Biochemist: The target is a DUF4375 domain-containing protein from a Gammaproteobacteria bacterium.

Target sequence: MCAGGAFPATVGGRSKSSLAGKETPVDAALARALVEALQAEVNNGGFEQFFFNSAGDRTRETIEALSAIGAPHTASIVGRAAAKFPGGLPPEDRFARQRLLLDRVSPDSDAFSEEDAAFLEHREDLEALVSKYAG

Starting minibinder: DPEAFARSAFRFLVRSIGPGNLGEFVEDYLERARTDPEARAVLALVVEALLEYMDEHPGDFDPDDLRRMKEILEEARAALAR

Here is the predicted structure of the unmutated complex.
Amino acid sequence: MCAGGAFPATVGGRSKSSLAGKETPVDAALARALVEALQAEVNNGGFEQFFFNSAGDRTRETIEALSAIGAPHTASIVGRAAAKFPGGLPPEDRFARQRLLLDRVSPDSDAFSEEDAAFLEHREDLEALVSKYAG
Amino acid sequence: DPEAFARSAFRFLVRSIGPGNLGEFVEDYLERARTDPEARAVLALVVEALLEYMDEHPGDFDPDDLRRMKEILEEARAALAR
């Protein structure tokens, strides 16, 4: 389900135009895909499942998408979960991430209990926010 | 250490068991195993452990899910033997 490609928002060479300096808005279709993948994984098996599977490849973009659609509470939850990885963000490489996850971050499968509970309260209606963002 | 990680991956997969999660894991590791002997070793260990677990605990599964997951695992074992 989740696309594995990265979108390096402001990283790298900057194309210069009269509008240079503005960050590109998160694409609506991408935001929907990232948010749907997050929901599917966390609702099913928590953040441990999210980080284990392909959806976790794009954790940073997922946080950015949540902020863009107006879900700062959920973005904060995902950010706190991500920050438990060494370096403050899970590796994009899935194999490296799986090893860190199971060997270091959550060896007893309980590292994300608070974030899982917070996410499952569904304080922000992500489906509605994505639909409004898309337009 | 592939054996230690394989045990951790096995425990994770049992907790989140289903044809979708298993299929994704097997596909990823088969592809990586083409060039990474550690991924190959992990997948081989996990496949055998899961098959043994399912033989010992068939009642823990929906029958259709069990059949599909055994098919996935048996195909993976065959692919690793080639």
């Amino acid at each position: 389900m989740c696309a594995g490609g990265a979108f390096p928002a402001t990283v790298g060479g900057r194309s210069k135009s009269s509008l240079a300096g503005k960050e590109t808005p998160v694409d609506a279709a991408l935001a929907r895909a990232l948010v749907e993948a997050l929901q599917a994984e966390v609702n099913n098996g928590g953040f441990e499942q999210f980080f284990f599977n392909s959806a976790g490849d794009r954790t940073r973009e997922t946080i950015e998408a949540l902020s863009a659609i107006g879900a700062p509470h959920t973005a904060s939850i995902v950010g706190r979960a991500a920050a438990k990885f060494p370096g403050g963000l899970p590796p994009e490489d899935r194999f490296a991430r799986q090893r860190l996850l199971l060997d270091r971050v959550s060896p007893d499968s309980d590292a994300f209990s608070e974030e899982d509970a917070a996410f499952l309260e569904h304080r922000e209606d992500l489906e509605a926010l994505v639909s409004k963002y898309a337009g | 250490d592939p054996e230690a990680f394989a045990r951790s991956a096995f425990r994770f997969l049992v907790r989140s068991i289903g044809p979708g999660n298993l299929g994704e894991f097997v596909e990823d590791y088969l592809e990586r195993a083409r060039t990474d002997p550690e991924a190959r070793a992990v997948l081989a260990l996990v496949v055998e452990a899961l098959l043994e677990y399912m033989d010992e605990h068939p009642g823990d599964f929906d029958p259709d899910d069990l059949r599909r997951m055994k098919e996935i695992l048996e195909e993976a074992r065959a692919a690793l033997a080639r």

Structural biologist: All structures and binding effects here are computed, not measured in a laboratory.

Biochemist: What do Phe12Tyr and Arg15Met do together in the binder's first helix?

Structural biologist: Predicted binding is reduced. Tyr12 still packs against the target's Glu48, Phe52 and Leu102, but leaves Gln49. Methionine forfeits Arg15's salt bridge to target Glu48 and hydrogen bond to Ser109. Either substitution could be responsible.

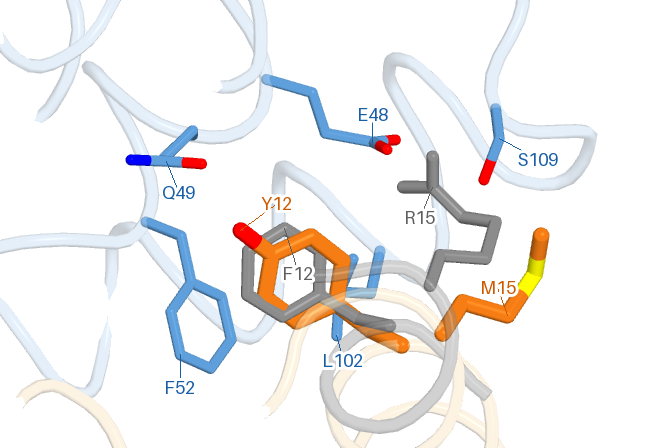
Phe12Tyr and Arg15Met, with old side chains gray, new ones orange, and target Glu48, Gln49, Phe52, Leu102 and Ser109 blue. Dashes in these pictures mark polar contacts in a single prediction; the discussion ignores those that don't recur across predictions.

Biochemist: And Asn21Gly in the second helix with Glu38Lys in the third?

Structural biologist: The predicted effect is strongly negative, and no reliable complex emerges. Glycine cannot supply Asn21's hydrogen bond to target Asn53, while lysine puts a positive charge where Glu38 pairs with target Arg99. Both are plausible causes.

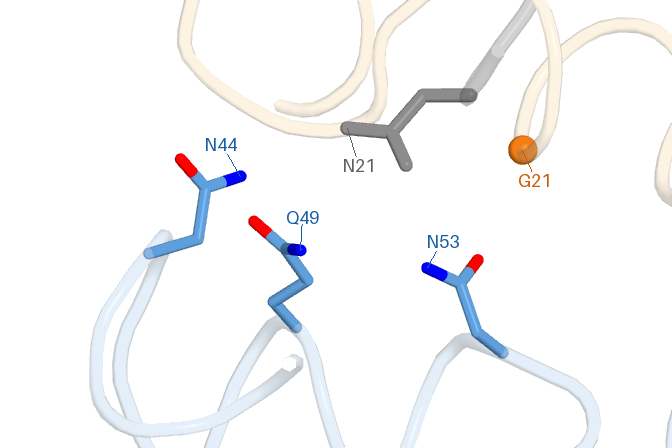
Asn21Gly with target Asn44, Gln49 and Asn53.

Biochemist: How does Ser8Tyr fare in the first helix?

Structural biologist: Predicted binding is essentially unchanged. Serine touches only target Leu102, whereas tyrosine also reaches Phe52 and Leu101 and hydrogen-bonds to Glu48. But the binder shifts and its Arg15 loses both partners, perhaps cancelling the gain.

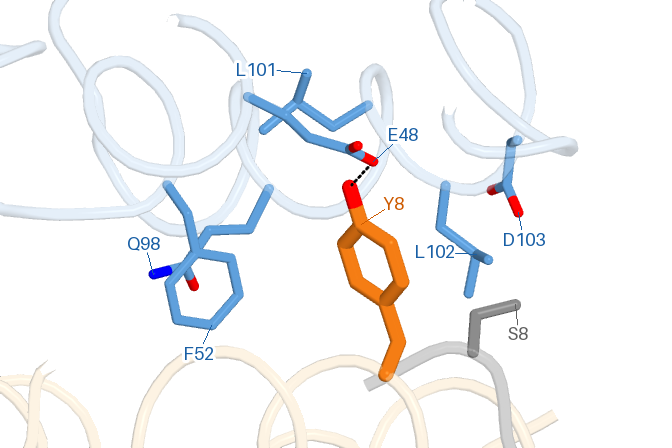
Ser8Tyr with target Glu48, Phe52, Leu101 and Leu102.

Biochemist: What about Ser8Lys with Glu24Gln?

Structural biologist: The pair is computed to be unfavorable. Lys8 adds a salt bridge to target Asp103. In the second helix, Gln24 keeps the hydrogen bonds to target Ser54 and removes a negative charge near Glu41. These seemingly helpful changes leave the result unexplained.

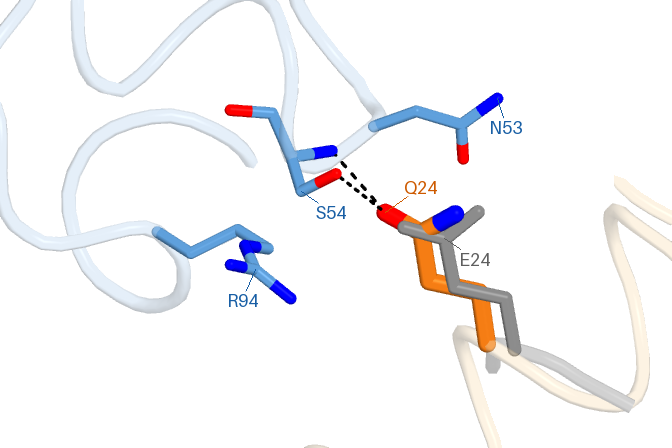
Glu24Gln with target Asn53, Ser54 and Arg94.

Biochemist: Next, Tyr29Phe in the second helix?

Structural biologist: The predicted effect is about neutral, so the parent sequence stays. Phenylalanine loses the hydrogen bond to target Gln98 but packs against both Gln98 and Phe95, suggesting that the hydroxyl is dispensable.

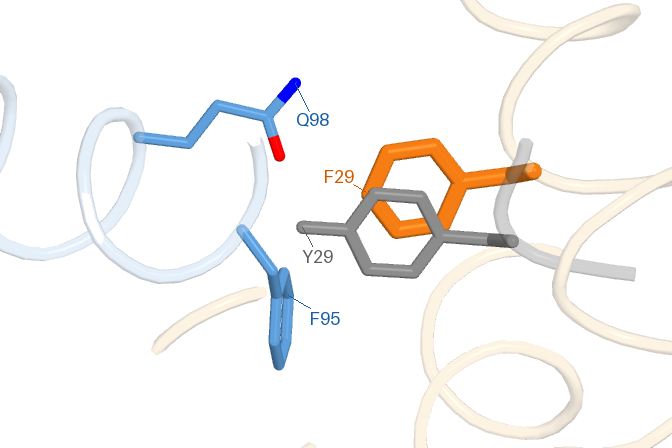
Tyr29Phe with target Phe95 and Gln98.

Biochemist: And Tyr29Val?

Structural biologist: That design is predicted to bind more weakly. Valine still touches target Phe95 but no longer reaches Gln98. A six-membered ring probably fills this space better.

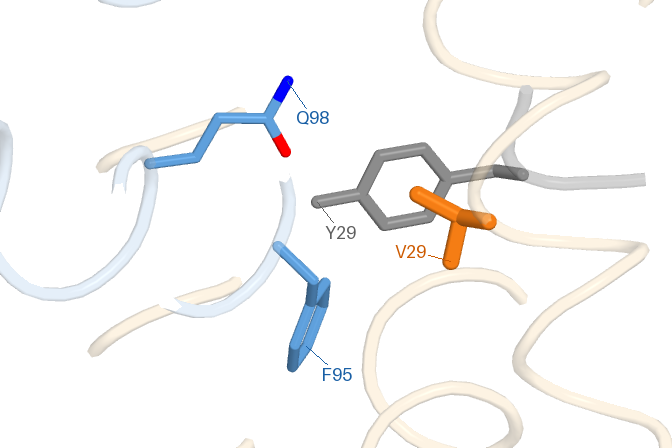
Tyr29Val with target Phe95 and Gln98.

Biochemist: What happens with Phe5Asp and Arg32Met?

Structural biologist: Predicted binding is sharply reduced, with no dependable placement of the binder. Aspartate replaces a first-helix ring lying against target Gln98, Arg99 and Leu102. Methionine cannot form the salt bridge from the second helix to target Asp93. Their effects cannot be separated.

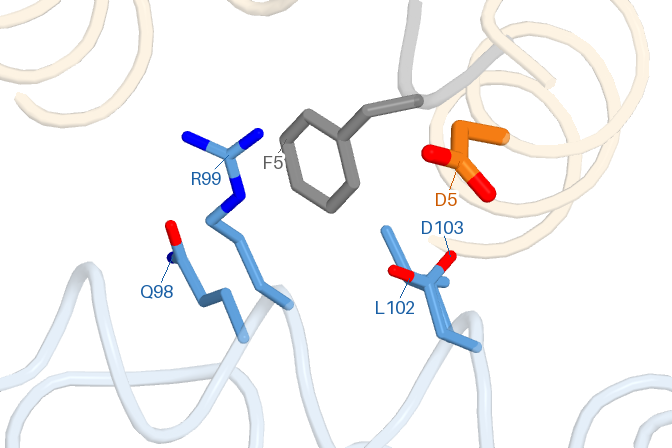
Phe5Asp with target Gln98, Arg99, Leu102 and Asp103.

Biochemist: How about Phe25Tyr, in the second helix?

Structural biologist: It is computed to be highly unfavorable, and the binding arrangement becomes uncertain. Phe25 packs against target Phe52, and this nonpolar contact may offer an added hydroxyl neither room nor a partner.

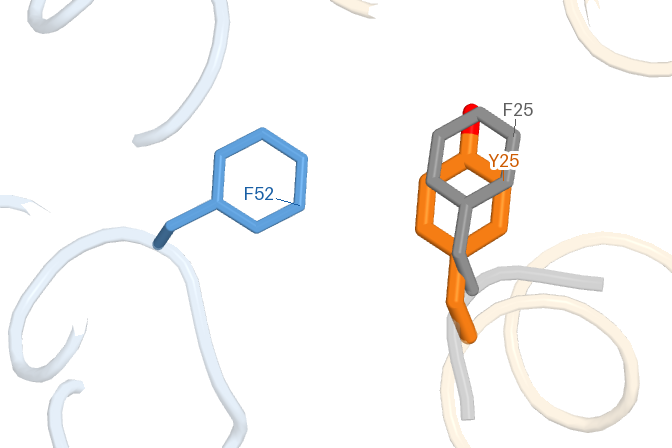
Phe25Tyr with target Phe52.

Biochemist: And Arg15Tyr?

Structural biologist: The predicted effect is negative. Tyrosine finds no lasting contact to replace arginine's bonds with target Glu48 and Ser109, so this site appears to favor a long, positive side chain.

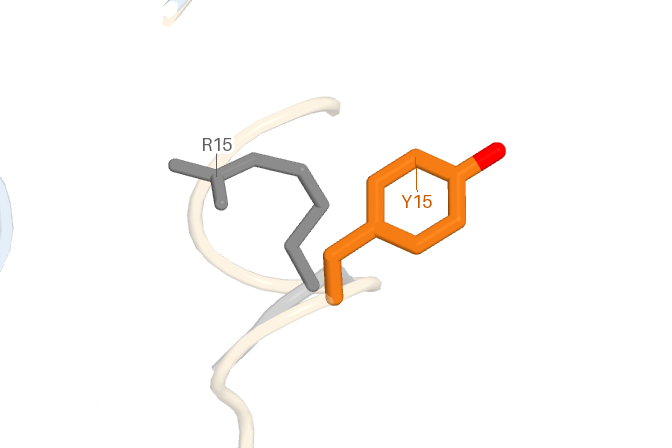
Arg15Tyr, with the old binder overlaid on the new pose and no target residue near enough to draw.

Biochemist: What does Ala9Leu do in the first helix?

Structural biologist: Predicted binding is greatly improved. Alanine only grazes target Leu102, while leucine packs against both Leu102 and Phe52, probably filling a hydrophobic gap. Binder Ser8 also gains a hydrogen bond to target Asp103, although binder Asn21 loses its bond to Asn53. This becomes the parent sequence.

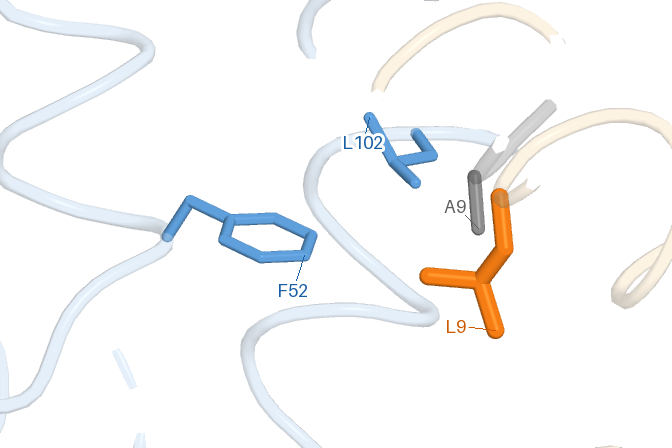
Ala9Leu with target Phe52 and Leu102.

Biochemist: On that parent, what about Arg32Ile?

Structural biologist: The variant is predicted to bind more weakly. Arginine pairs with target Asp93 and lies against Phe95. The shorter, uncharged isoleucine only brushes Phe95, so both charge and reach likely matter.

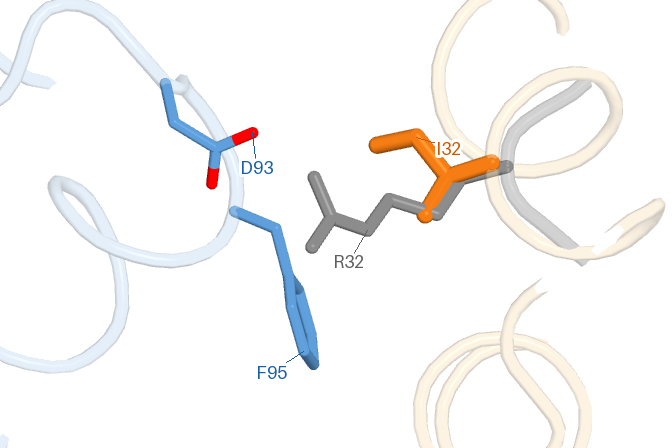
Arg32Ile with target Asp93 and Phe95.

Biochemist: And Tyr29Trp?

Structural biologist: The predicted effect is strongly negative. Tryptophan keeps the packing on target Phe95 and the hydrogen bond to Gln98, but binder Ser8 loses Leu102 and Asp103, and binder Phe5 trades Phe95 for Leu102. The larger ring may disturb the first helix.

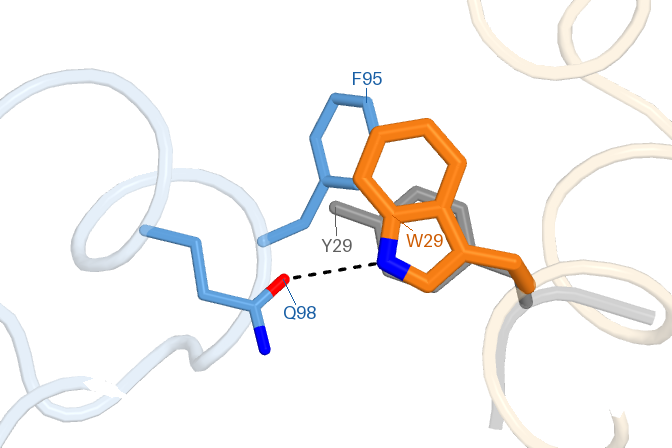
Tyr29Trp with target Phe95 and Gln98.

Biochemist: How does Phe5Trp fare?

Structural biologist: Predicted binding is much reduced. Tryptophan keeps target Gln98 and Arg99 but swaps Phe95 for Leu102. The binder shifts, and its Ser8 and Leu9 both leave Leu102, suggesting that the extra bulk displaces useful packing.

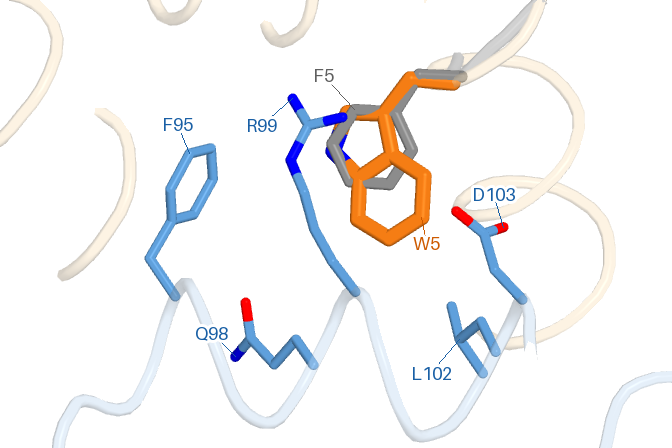
Phe5Trp, with the old binder overlaid on the new pose, beside target Phe95, Gln98, Arg99 and Leu102.

Biochemist: What of Pro2Ile with Leu9Tyr?

Structural biologist: Together they are computed to be very unfavorable, giving no trustworthy complex. Pro2, at the start of the first helix, has no stable target contact. Tyrosine may be too large or polar for leucine's place against target Phe52 and Leu102, though Pro2Ile could contribute.

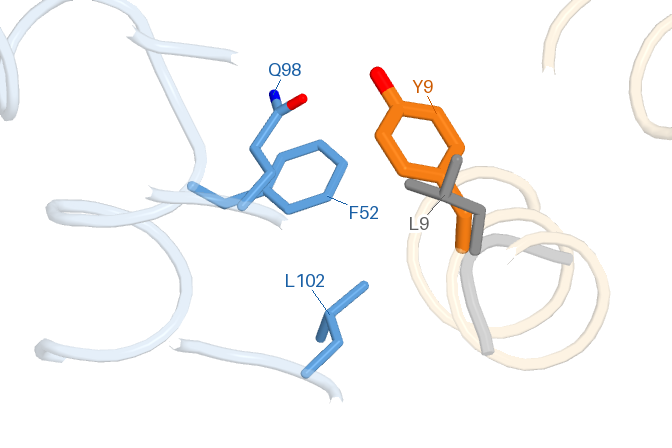
Leu9Tyr with target Phe52, Gln98 and Leu102.

Biochemist: And Asp36Glu, in the loop before the third helix?

Structural biologist: The predicted effect is negative. Both residues merely skim target Phe95. Binder Ser8 loses its hydrogen bond to target Asp103, but the local contacts offer no clear explanation.

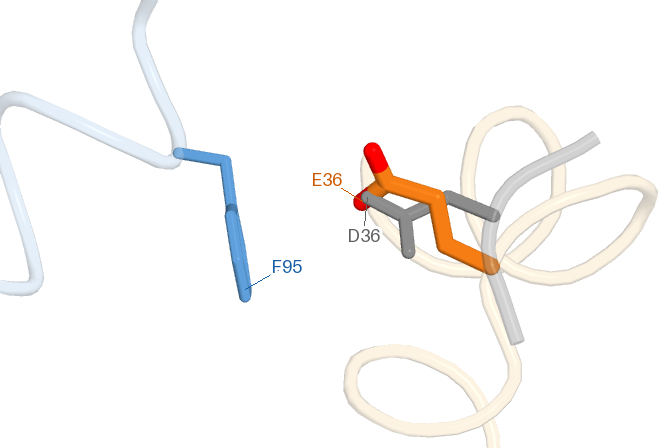
Asp36Glu with target Phe95.

Biochemist: What does Arg15Gln do?

Structural biologist: Predicted binding is reduced. Glutamine can form hydrogen bonds, yet holds neither target Glu48 nor Ser109. It presumably lacks the necessary length and charge.

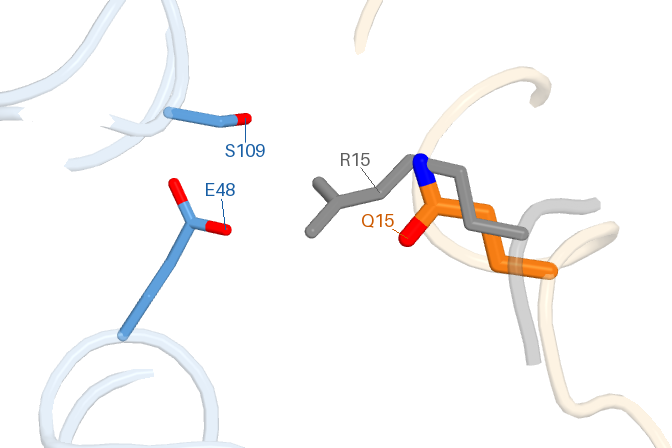
Arg15Gln with target Glu48 and Ser109.

Biochemist: How about Gly18Lys, in the first loop, with Ala41Glu in the third helix?

Structural biologist: This design is predicted to bind more weakly. Neither position holds a target contact before or after. Elsewhere, binder Asp28 loses its packing and salt bridge with target Arg94, and binder Ser8 its bond to Asp103, so the effect may be indirect.

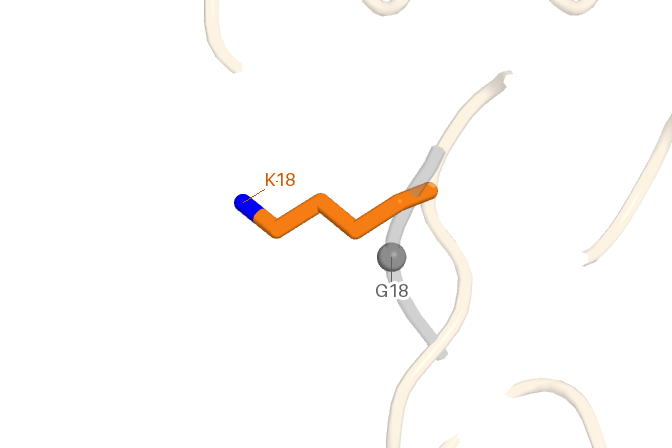
Gly18Lys, with no target residue near enough to draw.

Biochemist: And Phe5Ala with Arg15Lys?

Structural biologist: The pair is computed to be strongly unfavorable. Alanine keeps target Arg99 but gives up Phe95 and Gln98. Lysine preserves the salt bridge to target Glu48 but misses Ser109. The binder shifts, also breaking its Glu38 salt bridge to target Arg99. Lost ring packing may matter, but neither substitution is isolated.

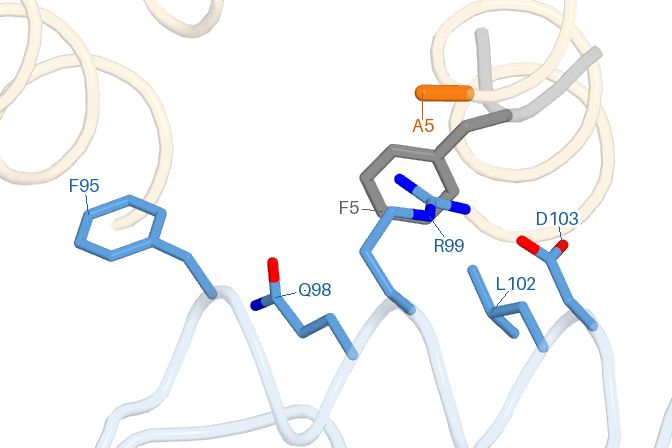
Phe5Ala with target Phe95, Gln98, Arg99 and Leu102.

Biochemist: What about Ile17Gly with Gly18Lys?

Structural biologist: The predicted effect is positive. Neither original loop residue holds the target, and nor does Gly17. Lys18, however, now packs against target Asn44 and hydrogen-bonds to its backbone, its side chain and Gln49. Binder Asn21 gains bonds to target Gln49 and Asn53, though binder Asp28 loses its salt bridge. Since Lys18 makes no such contacts in the step that retains Ile17, glycine may let the loop turn it toward the target. Both substitutions are carried forward.

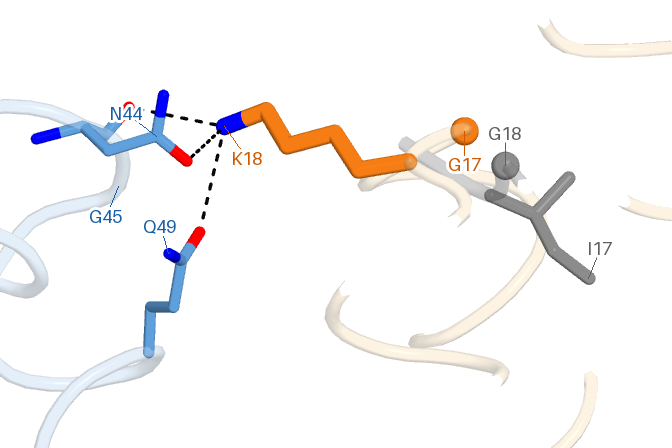
Ile17Gly and Gly18Lys with target Asn44, Gly45 and Gln49.

Biochemist: Which design is best overall?

Structural biologist: The one carrying Ala9Leu, Ile17Gly and Gly18Lys. It has a confidently modelled interface and is predicted to bind much more tightly than the starting binder.

Final sequence: DPEAFARSLFRFLVRSGKPGNLGEFVEDYLERARTDPEARAVLALVVEALLEYMDEHPGDFDPDDLRRMKEILEEARAALAR

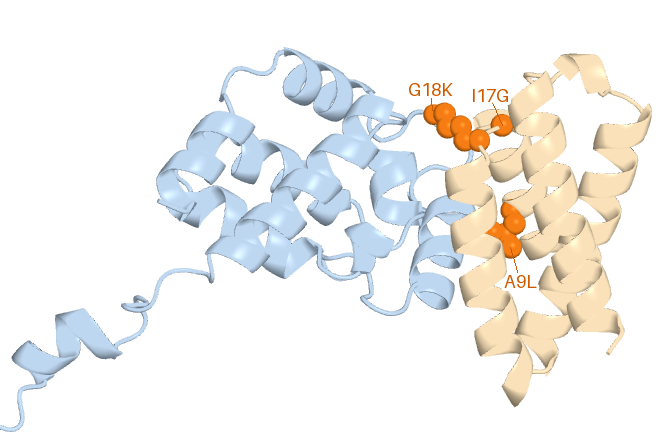
The final complex, with the target pale blue, the binder pale orange, and side chains differing from the start as orange spheres.

Biochemist: So what does this target want from a binder?

Structural biologist: The predictions favor closely fitted hydrophobic packing. The binder's Leu9, Phe12, Leu13 and Phe25 gather around target Phe52, with Leu9 and Phe12 also covering Leu102. Against target Phe95 and Gln98, they favor phenylalanine at binder position 5 and tyrosine or phenylalanine at 29.

Around that core, the models favor long, positive side chains: binder Arg15 for target Glu48 and Ser109, and binder Arg32 for target Asp93. Lys18, accompanied by Gly17, reaches target Asn44 and Gln49. Binder Asn21 and Glu24 supply hydrogen bonds and Glu38 pairs with target Arg99, though their individual contributions are untested.

The predictions argue against tryptophan at binder positions 5 or 29, valine at 29, a hydroxyl on Phe25, glutamate at 36, and uncharged replacements at 15 or 32. Extra contacts seem most useful when the rest of the interface stays in place.